The target is a DUF6522 family protein from Lichenihabitans, or possibly one domain of it. Its binding site consists mainly of strands, bordered by helices and loops.

Target: MKVERGPDGDYLIDPAMLAAKFGLPLERFRQKNRIGQVTSLVEAGEGDDAGTHRLTVRCGRQVWRAVIDDQHVILQDEMIG

Starting antibody Fv: VH: QVQLVQSGAEVKKPGSSVKVSCKASGGTVSNNLVSWVRQAPGQGLEWMGWILPGLGKENYAQKFQGRVIITADESSNTAYMELNSLKSEDTAVYYCAKHQHPESEFFRIKPSPILSIWGQGTMVTVSS VL: DIVLTQTPLSLPVSLGDQASISCRSSQSLLHSDGNGYVHWYLQKPGQSPKLLIYKVSNRASGVPDRFSGSGSGTDFTLKISRVEAEDLGVYFCSQSLRSKTITFGAGTKLELK

Computed backbone of the complex, before any changes:
């Protein structure tokens, strides 16, 4: 799976995919996002992981975390919590 | 639009502490980085640190490590910056700042902090 | 730490002039994602800073097209094609390479001759 980049350089993720990861209907996930109940962060890999990035998305008690390569392909992902 | 409103000006003695608040309206403090930046009179901008309340993360500029504590209270939608062991050199205007994502059909993750929304500033004067 | 050096520190102009401000970084600001994380802010007297340009060349909402940003690697430039009175103030370049740290240049004061 590949992550899109917007013209402004943001990482763009299909909200239906994230909703499925969190076990939520898409519209419920979109509602949570609109009211600021979804938090995200991008971190660049260092040392041996240089050239990769880690995406973290929290919704409620669950956290989705993914590692992407320099072609924005998801190399691995996991749910935490 | 998201607005950031800061607490009022403060006059402090050397050796004391100050805690400046930054309340968000029209949005939340929780889902994106909230940065604190200060500006001494006639000087440039100096980044102090940020907090990401929704992931429980914070980071501080090395110069302020050990003296600054940045926190957030999600229930009151307010971020705080506390600076301890004040010196006259800490006399400055203190700003909070953050970025707001526009609504989108995609879920957006911003790769770095861009400070598009700034509070009005809080003057902190440290004098004996 | 990444150091940003702005030149000039003071830029006297006449209204209608073209203005150019340089920001040089001690390290490459090219992120592994291919983007430069250099931003420009304008602070008018008595006001908070205001975002003008983000990620080298993207104008913030409401910023006129007479403002343009360019550059790569370590050298970045803000240009104003025709200076207007509302453009006067102090311009800061900034870097935010990922979510680690933010630094600012010392500022360039755009002022009337």
């Amino acid at each position: 799976m590949k992550v899109e980049r917007g013209p402004d350089g943001d990482y763009l993720i299909d909200p239906a995919m994230l909703a499925a990861k969190f076990g939520l209907p898409l519209e419920r996930f979109r509602q949570k996002n609109r009211i600021g109940q979804v938090t995200s962060l991008v971190e660049a890999g260092e040392g041996d992981d240089a050239g990769t990035h880690r995406l973290t998305v929290r919704c409620g008690r669950q956290v989705w975390r993914a590692v992407i390569d320099d072609q924005h392909v998801i190399l691995q992902d996991e749910m935490i919590g | 639009q998201v607005q950031l409103v800061q607490s009022g000006a403060e006059v402090k003695k050397p050796g004391s502490s100050v805690k400046v608040s930054c309340k968000a309206s029209g949005g939340t403090v929780s889902n994106n980085l909230v940065s604190w930046v200060r500006q001494a009179p006639g000087q440039g901008l100096e980044w102090m640190g940020w907090i990401l309340p929704g992931l429980g993360k914070e980071n501080y500029a090395q110069k302020f490590q050990g003296r600054v504590i940045i926190t957030a209270d999600e229930s009151s939608n307010t971020a705080y910056m506390e600076l301890n062991s004040l010196k006259s050199e800490d006399t400055a205007v203190y700003y909070c700042a953050k970025h707001q994502h526009p609504e989108s059909e995609f879920f957006r993750i911003k790769p770095s902090p861009i400070l598009s929304i700034w509070g009005q500033g809080t003057m902190v004067t440290v004098s004996s | 730490d990444i150091v940003l050096t702005q030149t000039p520190l003071s830029l006297p102009v006449s209204l209608g002039d073209q203005a150019s401000i340089s920001c040089r970084s001690s390290q490459s600001l090219l992120h592994s994602d291919g983007n430069g994380y250099v931003h420009w802010y304008l602070q008018k007297p008595g006001q908070s800073p205001k975002l003008l340009i983000y990620k080298v060349s993207n104008r913030a909402s409401g910023v006129p097209d007479r403002f343009s940003g360019s550059g790569s690697g370590t050298d970045f430039t803000l240009k104003i094609s025709r200076v207007e009175a509302e453009d006067l103030g102090v311009y800061f370049c900034s870097q935010s390479l990922r979510s680690k740290t933010i630094t600012f240049g010392a500022g360039t004061k755009l002022e009337l001759k």

The complexes here are modeled, and every binding outcome is a prediction drawn from them, not a measurement. Numbering runs sequentially along each chain, and binder residues are marked VH or VL. Each variant is compared with the baseline, the best design so far.

Would one expect VH Asn31→Leu with VH Glu103→Asp to bind less well than the baseline? Yes, far weaker binding is expected. VH Asn31, in CDR-H1, rests against target Gly36, while VH Glu103, in CDR-H3, grazes target Arg34. The variant cannot be placed reliably, so its contacts offer no explanation.

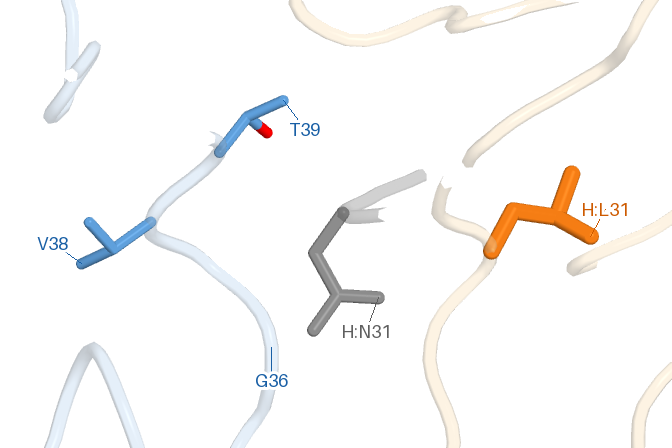
VH Asn31→Leu is laid onto the earlier pose near target Gly36, Val38 and Thr39, with the old side chain gray, the new orange and the target blue. Only one of the repeated predictions is pictured each time, with dashes for its possible hydrogen bonds; the text follows the consensus of the predictions, so the two can differ.

Does VH Leu52→Ile with VH Arg108→Thr bind more tightly or more loosely? More loosely, by prediction. VH Leu52, in CDR-H2, lies against target Thr39 and Leu41, and VH Arg108, in CDR-H3, forms salt bridges with target Asp8 and Asp10. Threonine cannot pair charges, a plausible cost, though no dependable pose confirms this.

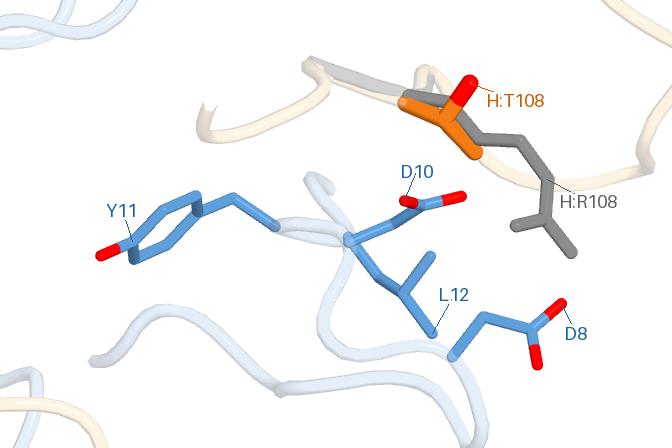
VH Arg108→Thr is shown with target Asp8, Asp10, Tyr11 and Leu12.

Does binding survive VL Ser32→Glu and VL Gly34→Ala intact? Yes, and it is predicted to improve greatly. In CDR-L1, VL Ser32 only brushes target Gly51 and His53, whereas the longer glutamate lies against His53 and hydrogen-bonds to it. VL position 34 makes no lasting contact before or after, though alanine could stiffen the loop. Both mutations enter the baseline.

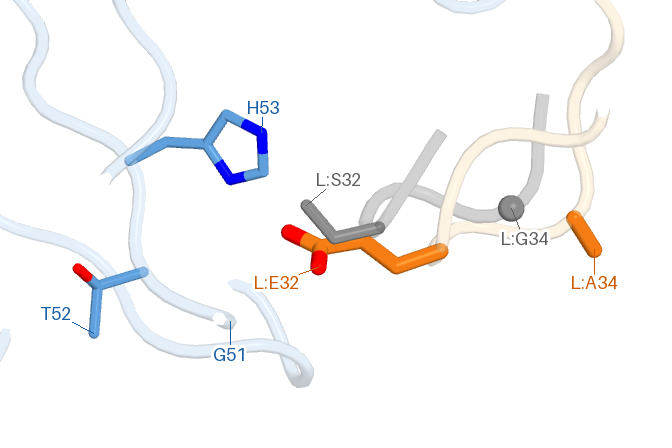
VL Ser32→Glu and Gly34→Ala appear with target Gly51, Thr52 and His53.

Does VH Asn31→Phe with VH Glu103→Trp gain or lose affinity? It loses a great deal of predicted affinity. In this baseline, VH Glu103 forms a salt bridge with target Arg34, and VH Asn31 still meets target Gly36. The aromatic replacements remove that charge and may crowd the interface, but the variant's pose is uncertain.

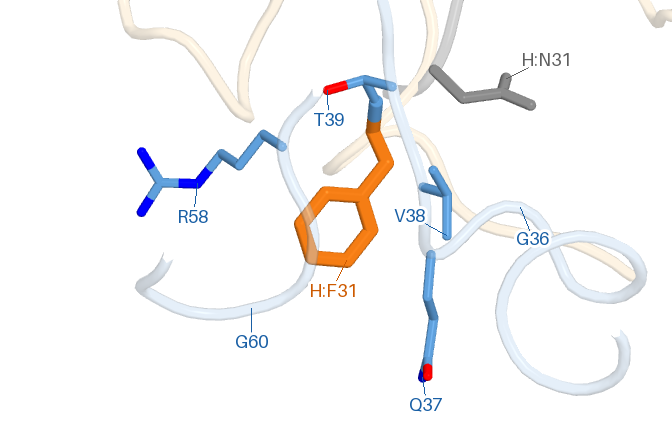
VH Asn31→Phe is shown near target Gly36 through Thr39 and Arg58.

Is VH Phe106→Lys with VH Pro111→Leu expected to bind less well than the baseline? Yes, weaker binding is predicted. In CDR-H3, the lysine keeps phenylalanine's contact with target Leu12 and adds a salt bridge to Glu4. The leucine keeps proline's contacts with target Gly9 and Tyr11, adding Val42 and a backbone hydrogen bond to Asp10. These gains do not explain the decline; losing the rings' shape or rigidity might.

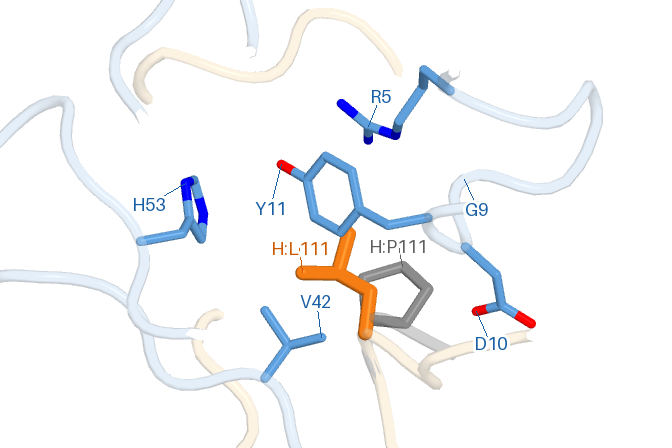
VH Pro111→Leu appears with target Gly9, Asp10, Tyr11 and Val42.

Is binding tighter or looser with VH Glu105→Pro and VH Lys110→Ser? Much tighter, in the model. In CDR-H3, VH Glu105's backbone hydrogen bond to target Arg30 gives way to glancing contact with Pro15 and Arg30. VH Lys110's salt bridges to target Asp8 and Asp10 become a serine hydrogen bond to Asp10. Meanwhile, VH Thr28 and Asn31 gain hydrogen bonds to the target backbone at Gly36 and Ser40, respectively, suggesting that CDR-H1 seats better. Both mutations are carried forward.

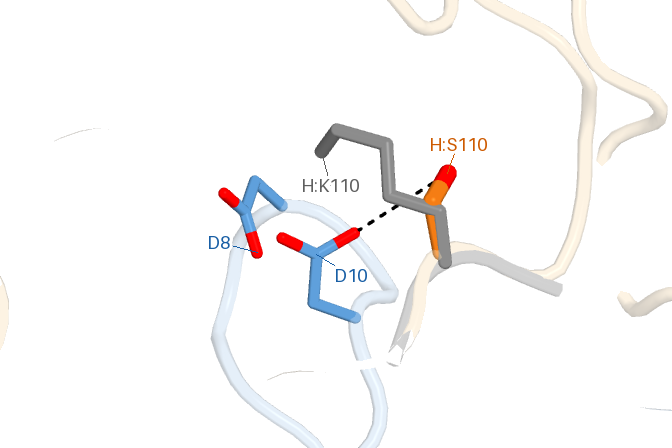
VH Lys110→Ser is shown with target Asp8 and Asp10.

Should VH Pro53→Ala with VH Pro105→Lys bind less well than the baseline? No, comparable binding is expected, and the baseline stays. VH position 53, in CDR-H2, has no stable contact either way. At VH position 105, lysine skims target Pro15 and Arg30 just as proline does, so proline itself seems unnecessary there.

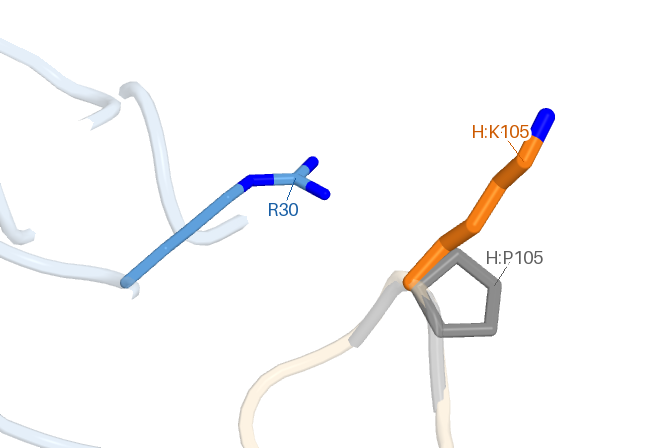
VH Pro105→Lys appears beside target Arg30.

Do VH Asn31→Leu and VH Pro53→Leu raise or lower affinity? They lower predicted affinity sharply. VH Asn31 touches target Gly36 and pairs backbone to backbone with Ser40, but neither new leucine holds a contact. VH Thr28 and Ser30 also lose their bonds to target Gly36 and Thr39, suggesting a wider disturbance of CDR-H1.

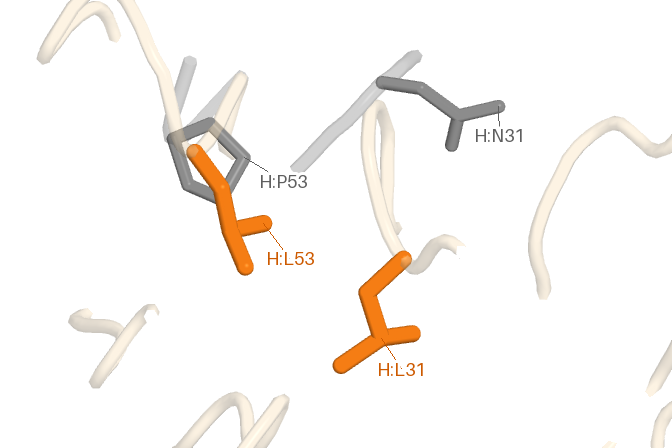
VH Asn31→Leu and Pro53→Leu are shown with the old binder laid onto the new pose.

Does binding survive VH Leu52→Arg and VH Phe106→Tyr intact? No, it is predicted to weaken greatly. The arginine keeps leucine's contact with target Leu41 and bonds to the Ser40 backbone, but leaves Thr39. The tyrosine meets target Leu12 as phenylalanine does. Despite some new packing elsewhere, the VH Thr28 and Ser30 bonds vanish, perhaps because a long, charged side chain fits poorly against this strand.

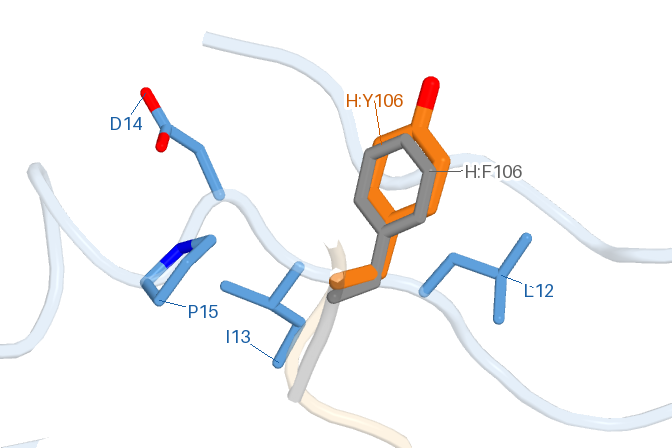
VH Phe106→Tyr appears with target Leu12 through Pro15.

Does VH Leu52→Phe with VH Ile109→His gain or lose affinity? It loses heavily, by prediction. VH Ile109, in CDR-H3, pairs its backbone with target Tyr11 and nestles among Ile13, Ser40, Leu41, Val42 and Leu55. Polar histidine may suit this largely nonpolar pocket badly, and phenylalanine may crowd target Thr39 and Leu41, but no trustworthy pose emerges.

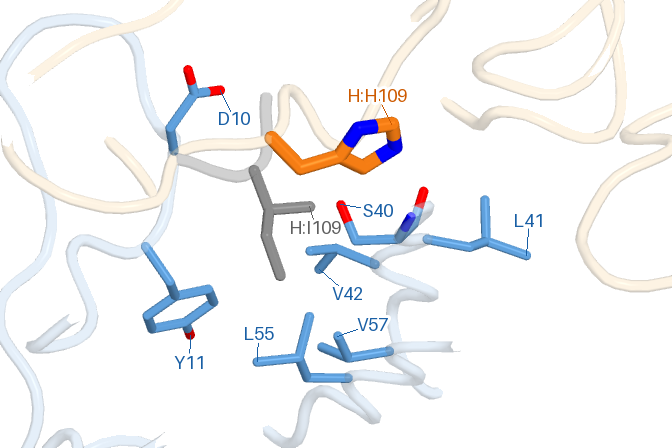
VH Ile109→His is shown among target Tyr11, Ser40, Leu41, Val42 and Leu55.

Would VH Asn31→Leu with VH Gly54→Ser be expected to bind less well? Yes, much weaker binding is predicted. In CDR-H2, the serine retains glycine's backbone bond to target Arg58 and adds a hydrogen bond to Thr39. The leucine, however, again loses target Gly36 and Ser40, and VH Thr28 lets go of Gly36. VH Ser30 switches its bond from target Thr39 to Gly36, apparently without compensating.

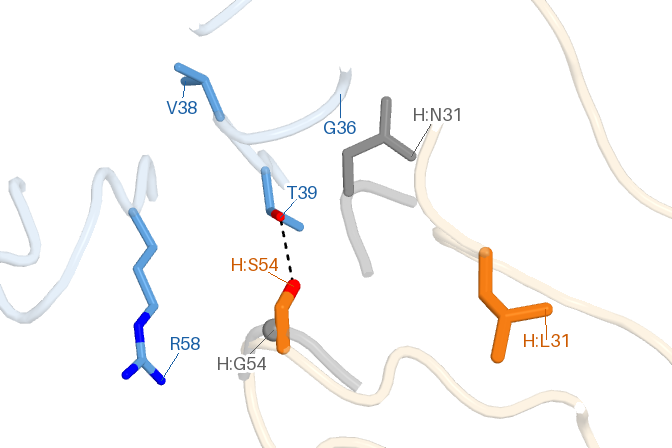
VH Gly54→Ser and Asn31→Leu appear with target Gly36, Val38, Thr39 and Arg58.

Does VH Phe107→Met with VH Ile109→Thr bind more tightly or more loosely? Far more loosely, as modeled. VH Phe107, in CDR-H3, pairs its backbone with target Ile13 and fills a pocket whose lining includes Ile13, Leu18, Phe29, Val38 and Val57. Replacing both it and VH Ile109 probably leaves too little hydrophobic bulk, although the new pose is unresolved.

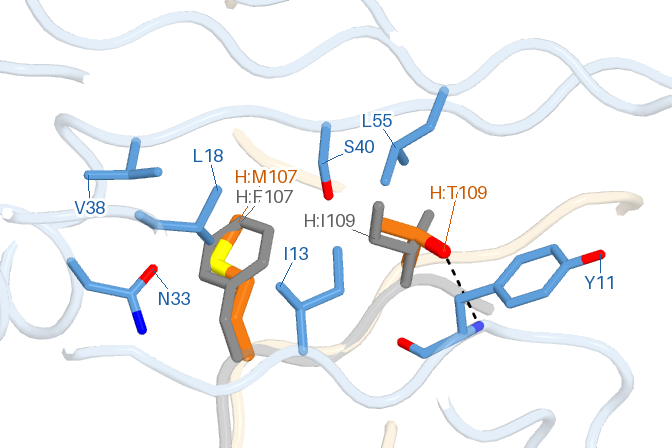
VH Phe107→Met and Ile109→Thr are shown with target Tyr11, Ile13, Leu18, Val38 and Leu55.

Does binding come through VH Asn31→Gln and VH Gly54→Gln intact? No, a large loss is predicted. VH Gln31 hydrogen-bonds to target Asn33, Val38 and Thr39 but lacks asparagine's backbone pairing with Ser40. VH Gln54 keeps the bond to target Arg58 and adds one to Gly36, while VH Ser30 and Leu52 lose target Thr39. The longer side chains seem to exchange a good arrangement for a poorer one.

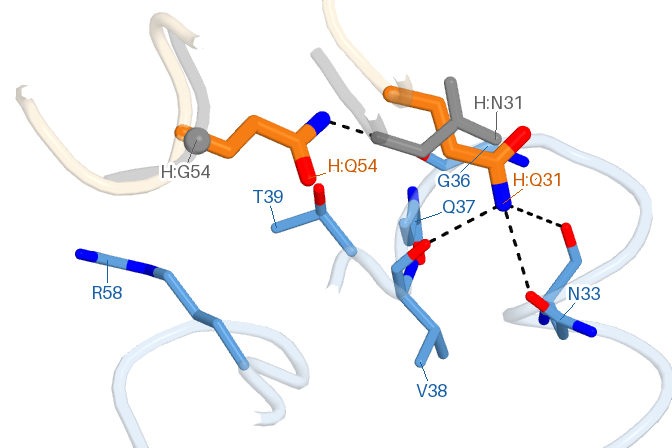
VH Asn31→Gln and Gly54→Gln appear with target Asn33, Gly36, Val38, Thr39 and Arg58.

Is affinity gained or lost with VH Thr28→Asn and VH Phe107→Met? Predicted affinity is lost. In CDR-H1, the asparagine still touches target Gly36 but lacks threonine's hydrogen bond. The methionine preserves the backbone pairing and contacts with target Ile13, Leu18 and Val38, yet misses Phe29, Asn33, Ser40 and Val57. It appears to underfill the pocket, though either mutation could contribute.

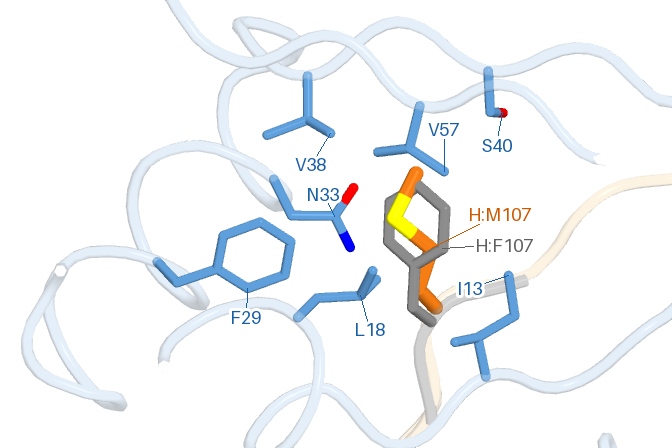
VH Phe107→Met is shown among target Ile13, Leu18, Phe29, Val38 and Val57.

Would one expect VH Ser110→Ala with VL Ser99→His to bind less well? No, similar binding is expected, and neither mutation is kept. The alanine gives up serine's hydrogen bond to target Asp10. In CDR-L3, the histidine rests on target Ala44, whereas serine only grazes Val42. Both effects may be small, or they may cancel.

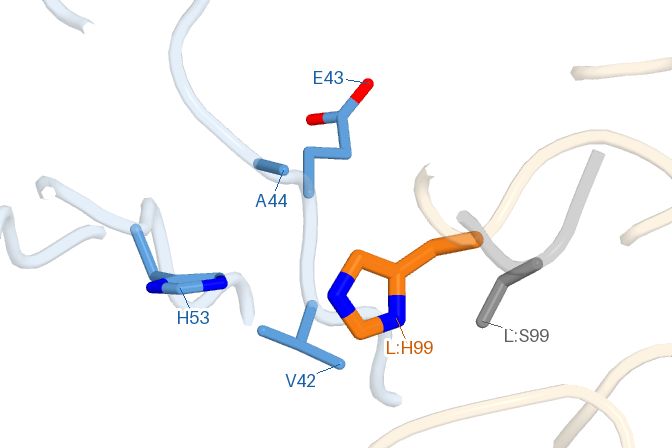
VL Ser99→His appears with target Val42, Glu43, Ala44 and His53.

Is binding tighter or looser with VH His101→Asp and VH Ile109→Ala? Much looser, the model predicts. In CDR-H3, VH position 101 trades a faint contact with target Asp10 for one with Arg34. The alanine keeps the backbone bond to target Tyr11 and adds others, but loses isoleucine's pocket contacts. The pose shifts and the VH Thr28 and Ser30 bonds break, suggesting that extra backbone bonds cannot replace a filled pocket.

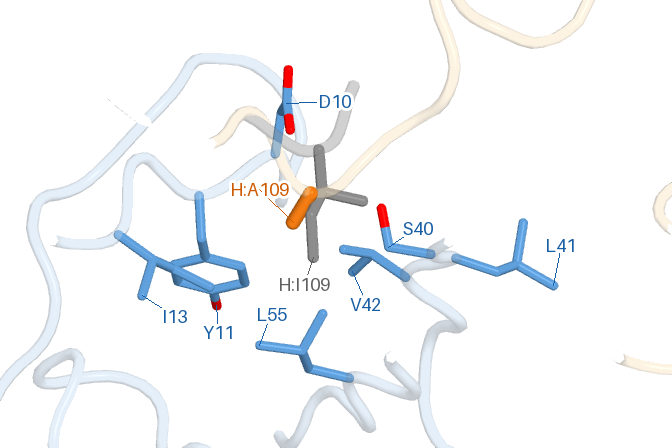
VH Ile109→Ala is shown with target Tyr11, Ile13, Ser40, Leu41, Val42 and Leu55.

The best design overall carries VH Glu105→Pro, VH Lys110→Ser, VL Ser32→Glu and VL Gly34→Ala, and is predicted to bind far better than the start.

Final design: VH: QVQLVQSGAEVKKPGSSVKVSCKASGGTVSNNLVSWVRQAPGQGLEWMGWILPGLGKENYAQKFQGRVIITADESSNTAYMELNSLKSEDTAVYYCAKHQHPESPFFRISPSPILSIWGQGTMVTVSS VL: DIVLTQTPLSLPVSLGDQASISCRSSQSLLHEDANGYVHWYLQKPGQSPKLLIYKVSNRASGVPDRFSGSGSGTDFTLKISRVEAEDLGVYFCSQSLRSKTITFGAGTKLELK

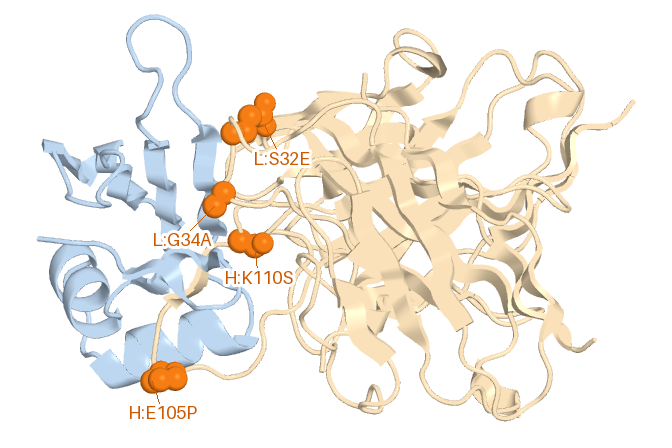
The final complex shows the target in pale blue and the binder in pale orange, with mutated side chains as orange spheres.

The predictions favor a CDR-H3 that pairs its backbone with target Tyr11 and Ile13, burying an aromatic ring at VH 107 and a branched hydrophobic side chain at VH 109. Around these, VH Phe106 and Pro111 supply packing, and VH Arg108 meets target Asp8 and Asp10. A small, neutral residue serves at VH 110, and VH 105 accepts proline or lysine.

Along the neighboring target surface, the favored arrangement has compact, polar VH Thr28, Ser30 and Asn31 hydrogen-bonding to the stretch from Gly36 to Ser40, with VH Leu52 and Leu55 covering target Thr39 and Leu41. Complementary charges line the edge: VH Lys57 with target Glu43, VL Asp33 with target Arg5, and VL Arg98 and Lys100 with target Glu46. VL Glu32 and Ala34 are favored together, although the bond to target His53 is not evident in the final model.

Because the mutations come in pairs, individual preferences remain inferences. Still, the predictions argue against enlarging VH Asn31 or Gly54, replacing VH Leu52, putting smaller or polar residues at VH 107 and 109, and adding contacts at the expense of CDR-H1's hold on the target backbone.